Client: The target is Multi PDZ domain protein 1-like protein from Psoroptidia, possibly a single domain of it: MMVVMMMMMMMILEQNSTKIIELYKGPNGFGFSIVGGYESMHGNLPICVSKIIPNGSASIDGRLQKGDILLTVNGIDLNGLTHDEVVDILKNIDGECQLLILNGR

The starting minibinder is: ESEKELKKKVKFFKKFLEANGLKVEVIKKDGVYTIYVRVKDPKIAEIIEYLFIMLFLLDDPNNKKVKLIIKQ

Backbone model:
Amino acid sequence: MMVVMMMMMMMILEQNSTKIIELYKGPNGFGFSIVGGYESMHGNLPICVSKIIPNGSASIDGRLQKGDILLTVNGIDLNGLTHDEVVDILKNIDGECQLLILNGR
Amino acid sequence: ESEKELKKKVKFFKKFLEANGLKVEVIKKDGVYTIYVRVKDPKIAEIIEYLFIMLFLLDDPNNKKVKLIIKQ
């Protein structure tokens, strides 16, 4: 049972889930929060969207959702980066960011 | 999230992973559950990490009472 369930989840993660979206920076950033990162308080975890801020850029765009995994930001691989390092990358982007995401639906 | 609900989630996660052939140890210290999972395959580790996020963190992103440690 688990092997089948794990294989199904691997197929979902590999096949239906990566996409590229473009967000534009608003007055309060891109309008989402993250959890995870290398050496986070919960362990070594991928960067995951934890909140879409109402009326922010991500909310208005509509494609990014709670539970999505961020893989790259403007081509920068997020694997192995801490939470704060990823926040800093996002903070230092002016204008448009391109996100490669793994859809958590 | 109450302690009772967290304990249920930890038990469920451990049982689910063990049912799938994984070696799991849970240690509770100072109110914090640390879940150790031994796995060599990085793709399986990624699945476990995502399941952990979904079960413990999406609705409670500041949950300080649970950790996941993947061991090879």

Consultant: All structures and effects here are computed predictions for the binding interface, not measurements.

Client: The binder's N20, in helix 1, hydrogen-bonds to the backbone of target M2 and V3 and rests against M2 and M6. What's the likely effect of N20R?

Consultant: Likely a loss in binding. R20 finds no steady partner, and binder F16 loses target M2 and M5, though other contacts form nearby. A long, charged side chain may suit this methionine-rich patch poorly.

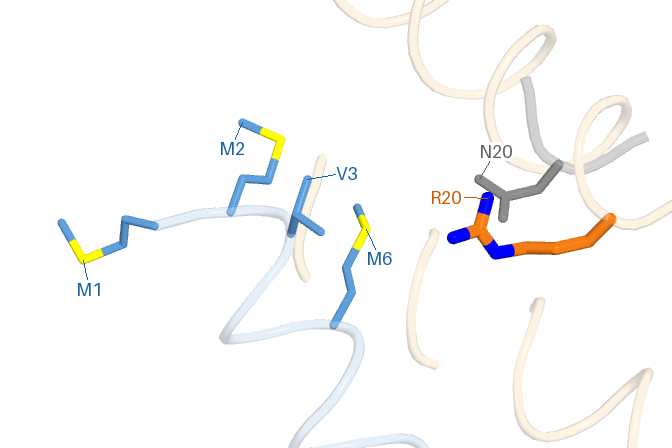
N20R near target M2, V3 and M6, with the old side chain gray, the new one orange and target residues blue. Only one of the repeated predictions is pictured each time, with dashes for its possible hydrogen bonds; a bond that most other predictions lack is treated as absent in the text.

Client: L68, in binder strand 3, makes a backbone-to-backbone hydrogen bond with target H42. Should L68H be considered a gain-of-binding variant?

Consultant: No, it is predicted to lose binding heavily, and no reliable complex emerges. Histidine could make the same bond, so the hydrophobic side chain may be what holds the strand in place.

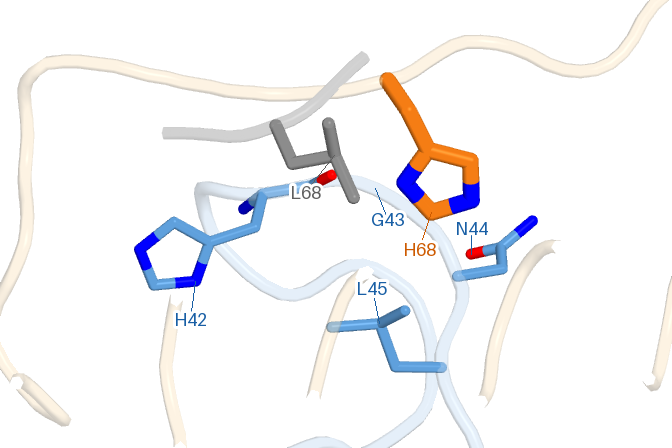
L68H beside target H42 through L45.

Client: L17, in helix 1, has no steady target contact. Tell me if L17I compromises binding.

Consultant: No, predicted binding is intact. I17 also makes no lasting contact, consistent with a mild swap outside the interface. The baseline stays.

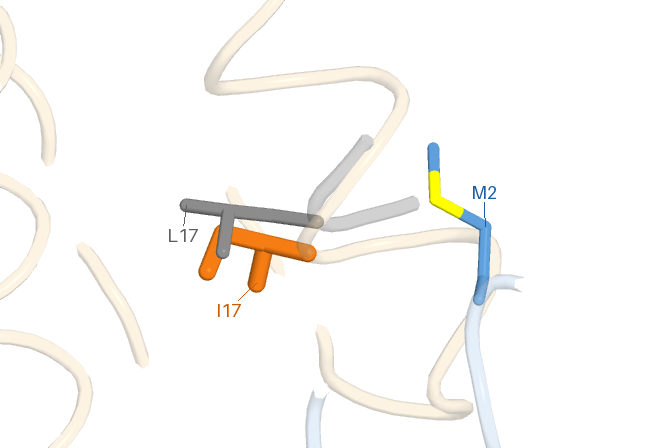
L17I near target M2.

Client: Besides N20 and L68, there is I47 in helix 2, which lies against target M6, M10 and L13. Rate N20M/I47R/L68N as a modification to binding.

Consultant: Very harmful, most likely, with no dependable binding pose. Charge against a hydrophobic patch or polarity at binder position 68 could each be responsible.

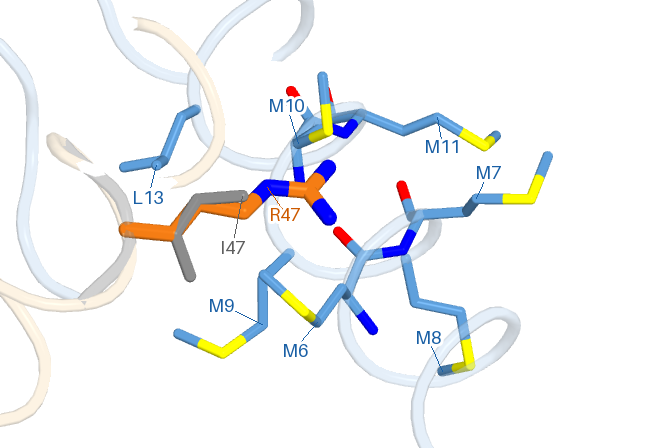
I47R overlaid on the baseline pose, near target M6, M10 and L13.

Client: V66, in strand 3, just grazes target H42. Does V66I impair binding?

Consultant: No, it improves predicted binding and becomes the baseline. I66 brushes target M41 as well as H42, while binder L51 loses target M9. The extra carbon may fill space better, though these light contacts explain little.

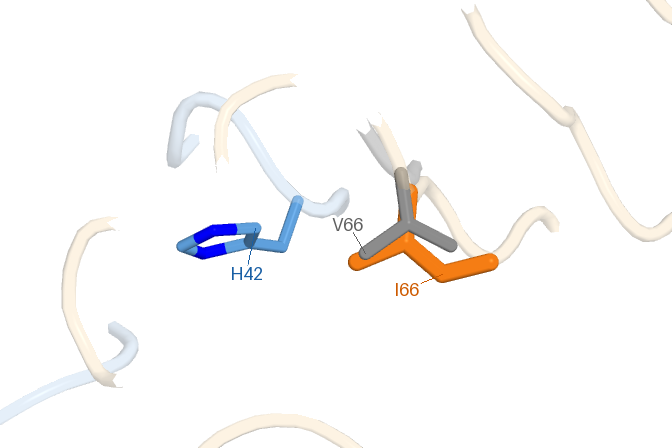
V66I beside target H42.

Client: K29 has no steady partner, I47 now touches target I12, and L57 touches target H42. Where does K29D/I47H/L57N stand relative to the baseline?

Consultant: Far behind in predicted binding, with no convincing pose. Making two hydrophobic contact residues polar is a plausible cause, but the substitutions can't be separated.

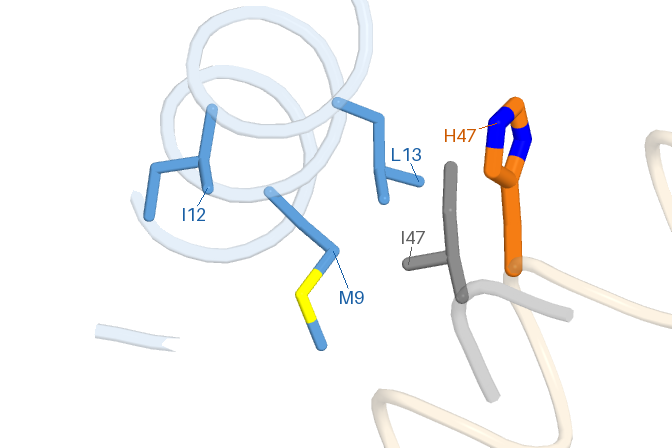
I47H near target M9, I12 and L13.

Client: In strand 3, K67 touches target H42 and G43, L68 bonds to H42's backbone, and K71 has no steady contact. What's the likely effect of K67R/L68I/K71R?

Consultant: Likely a gain in binding, and this becomes the baseline. R67 touches only H42, I68 keeps the bond, and R71 stays free. Binder I47 and L51 regain target L13 and M9. Isoleucine's preference for strands may help, but no single substitution can take the credit.

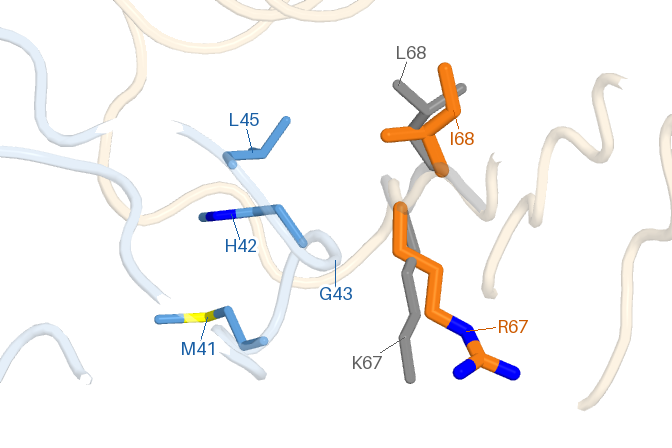
L68I and K67R beside target M41, H42, G43 and L45.

Client: K43, in helix 2, makes no lasting target contact. Should K43R be considered a gain-of-binding variant?

Consultant: No, the prediction is neutral, so the baseline stays. Arginine keeps the charge and likewise finds no partner.

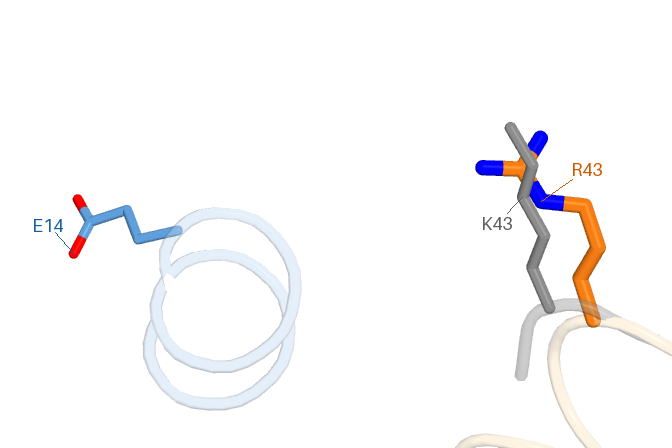
K43R near target E14.

Client: Further along that helix, Y50 hydrogen-bonds to the backbone of target G67 and G104 and contacts I69. F52 sits against target H42 and L45. Tell me if K43H/Y50F/F52H compromises binding.

Consultant: Yes, predicted binding is severely compromised, and the pose becomes uncertain. Phenylalanine lacks Y50's hydrogen-bonding hydroxyl, and histidine is more polar than F52; either change could matter.

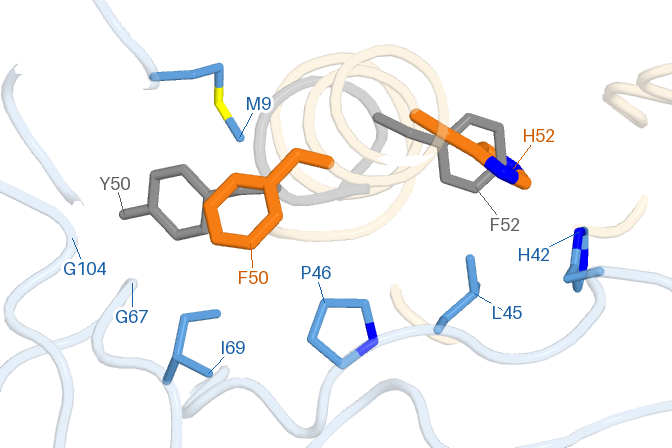
Y50F and F52H near target H42, L45, G67, I69 and G104.

Client: In this baseline, N20 touches only target M6. Rate N20R in this setting.

Consultant: Harmful, most likely. R20 again has no steady contact. Despite new contacts elsewhere, binder Y50 loses target G104 and binder I47 loses target M10. N20 has no hydrogen bonds to the target to lose here, which suggests arginine itself is the problem.

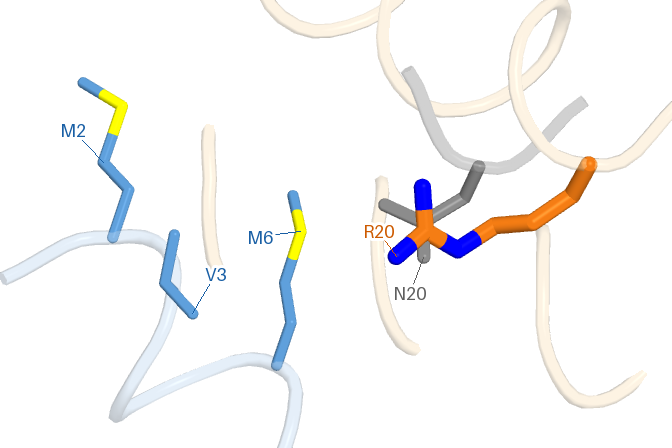
N20R near target M2, V3 and M6.

Client: L51 touches target M9, F52 covers target H42 and L45, and the loop residue D59 forms a salt bridge with target K66. Does L51S/F52L/D59F impair binding?

Consultant: Yes, binding is predicted to be badly impaired, with no trustworthy pose. Two hydrophobic side chains shrink and the charge pair is removed, perhaps too much at once.

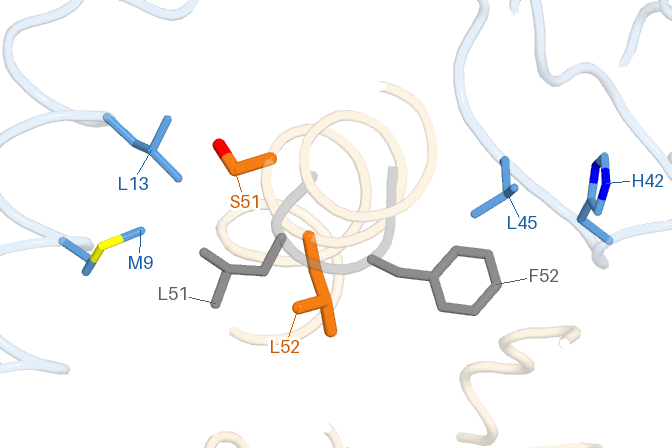
F52L and L51S overlaid on the baseline pose, near target M9, L13, H42 and L45.

Client: D30 in a loop and E46 in helix 2 have no steady contacts, while E49 rests on target L45 and P46. Where does D30G/E46F/E49Q stand?

Consultant: Ahead in predicted binding, so it is the new baseline. F46 nestles against target P46, I69 and L102. Q49 keeps its packing and adds a hydrogen bond to target N44's backbone, while G30 makes no contact. The ring covering a hydrophobic patch and the amide donating a bond could both contribute.

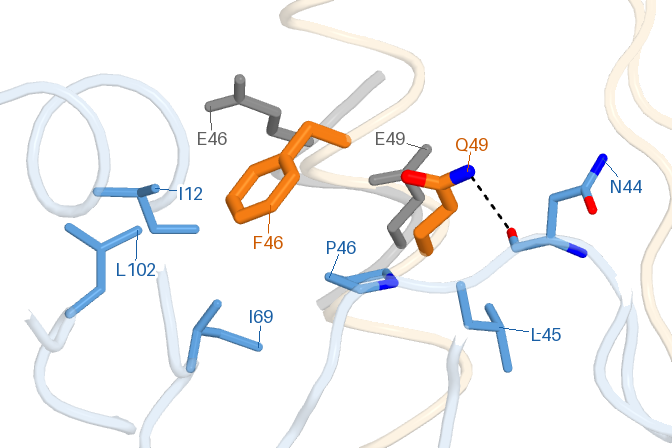
E49Q and E46F near target N44, L45, P46, I69 and L102.

Client: F52, L57 and I66 all meet target H42, I66 only lightly. F52 also touches target L45, and I66 grazes M41. What's the likely effect of F52W/L57E/I66L?

Consultant: Likely a large loss, with no reliable complex. Extra bulk and a new charge may disrupt the hydrophobic cluster around target H42.

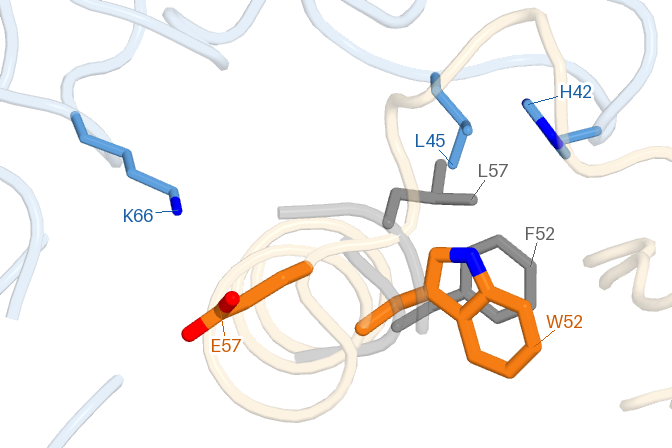
L57E and F52W overlaid on the baseline pose, near target H42, L45 and K66.

Client: I48 has no steady contact, F52 touches target H42 and L45, and I68 bonds to H42's backbone. Should I48L/F52L/I68L be considered a gain-of-binding variant?

Consultant: No, it loses predicted binding. L48 stays free and L68 keeps the bond, but L52 reaches only target L45. Binder L58 also trades target G67 for S50. Losing the ring against H42 is one possible cause.

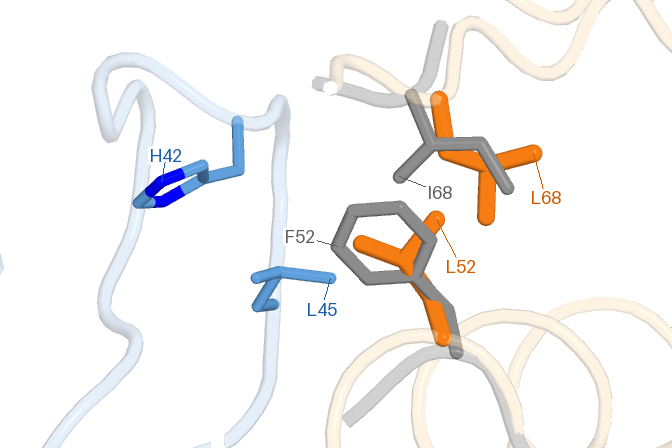
I68L and F52L beside target H42 and L45.

Client: Y50 bonds to target G67's backbone and touches I69, L57 touches target H42, and D59 pairs with target K66. Tell me if Y50V/L57K/D59P compromises binding.

Consultant: Yes, severely in the prediction, and the pose shifts. V50 only skims the target, K57 loses contact, and P59 lies against target V35 and C48. The new packing apparently can't replace the lost hydrogen bonds, salt bridge and hydrophobic contacts.

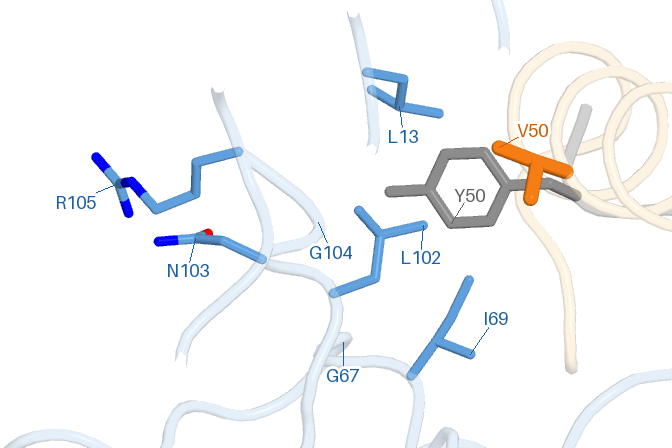
Y50V near target L13, G67, I69 and L102.

Client: I66 lightly touches target M41 and H42. Rate I66A.

Consultant: Harmful, most likely. A66 grazes only H42. Predictions favor isoleucine over both valine and alanine, suggesting that bulk helps here, perhaps by supporting the strand.

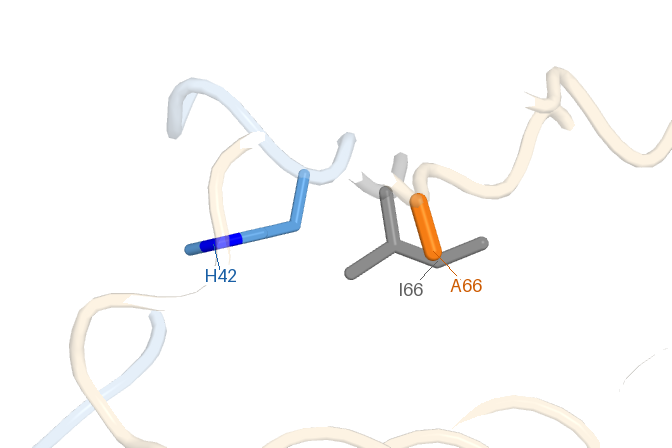
I66A beside target H42.

Client: F46 contacts target P46, I69 and L102. Q49 bonds to target N44 and rests on L45 and P46, and D59 pairs with target K66. Does F46L/Q49L/D59S impair binding?

Consultant: Yes, predicted binding is greatly impaired. L46 reaches only P46, L49 packs without the hydrogen bond, and S59 has no partner. These losses probably add up.

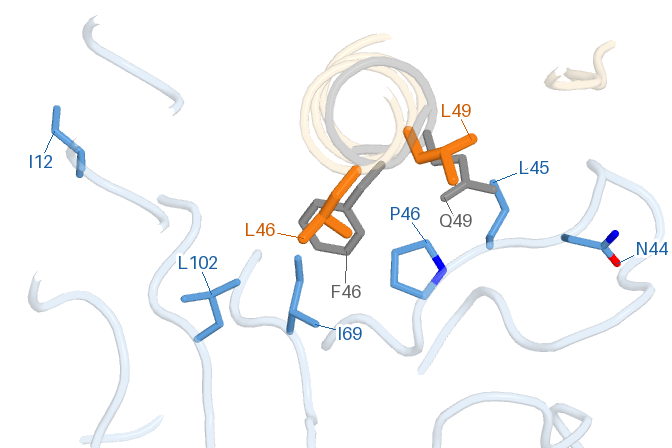
F46L and Q49L near target N44, L45, P46, I69 and L102.

Client: L58, in a loop, lies against target K66 and G67 and hydrogen-bonds to K66 through its own backbone. Where does L58H stand?

Consultant: Far behind in predicted binding. H58 keeps its K66 contacts but loses G67. Binder Y50 also loses its bond to target G67, and F46 loses target I69. The polar ring seems to fit poorly and unsettle neighboring contacts.

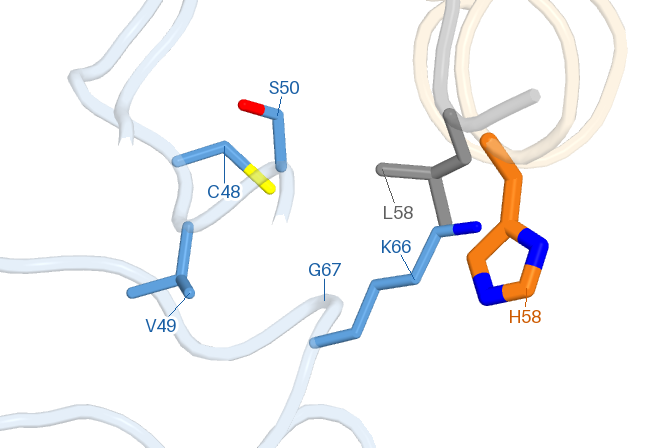
L58H near target C48, S50, K66 and G67.

Client: A19 grazes target M2, N20 now rests on it, and D59 pairs with target K66. What's the likely effect of A19N/N20F/D59E?

Consultant: Likely no real change, so the baseline stays. N19 loses contact, F20 only brushes M2, and E59 keeps the salt bridge. Either acid seems to serve, and binder position 20 appears to accept an uncharged ring in this combination.

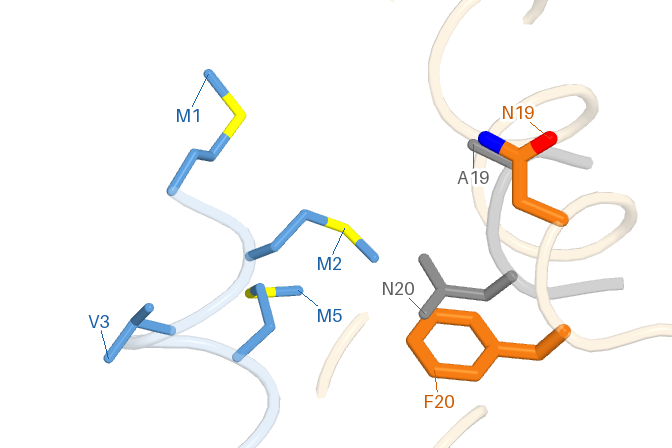
N20F and A19N near target M2, V3 and M5.

Client: Which design is best overall?

Consultant: The one carrying D30G/E46F/E49Q/V66I/K67R/L68I/K71R. Its predicted binding is far better than the start's, with a confidently modelled interface. Its sequence is: ESEKELKKKVKFFKKFLEANGLKVEVIKKGGVYTIYVRVKDPKIAFIIQYLFIMLFLLDDPNNKKIRIIIRQ

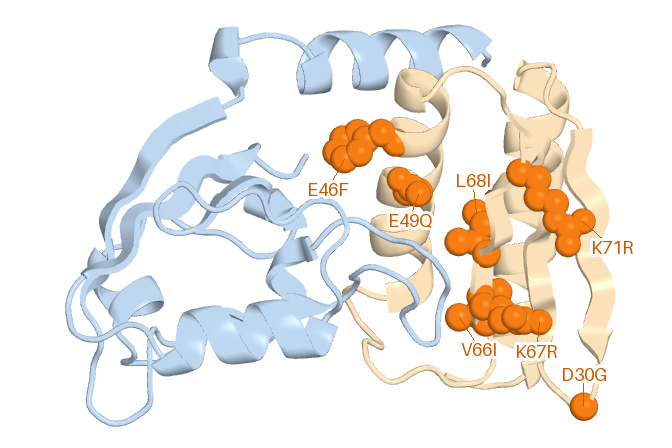
The whole final complex, with the target pale blue, the binder pale orange and side chains that differ from the start as orange spheres.

Client: What does this target want from a binder?

Consultant: The predictions favor a hydrophobic cluster around target H42 and L45, built from binder F52, I53 and L57. Alongside it, they favor isoleucine at 66 and a hydrophobic residue at 68, whose backbone bonds to H42.

Against target P46, I69 and L102, they favor an aromatic ring at binder position 46, with glutamine at 49 bonding to target N44. Around target K66 and G67, they favor tyrosine at 50, leucine at 58 and an acid at 59. Several of these preferences rest on combined substitutions, so their separate importance is uncertain.

Single substitutions give the clearest warnings: avoid histidine at 58 or 68, alanine at 66 and arginine at 20. Combined trials also argue against polar or charged replacements at 47 and 57, and against swapping out F52.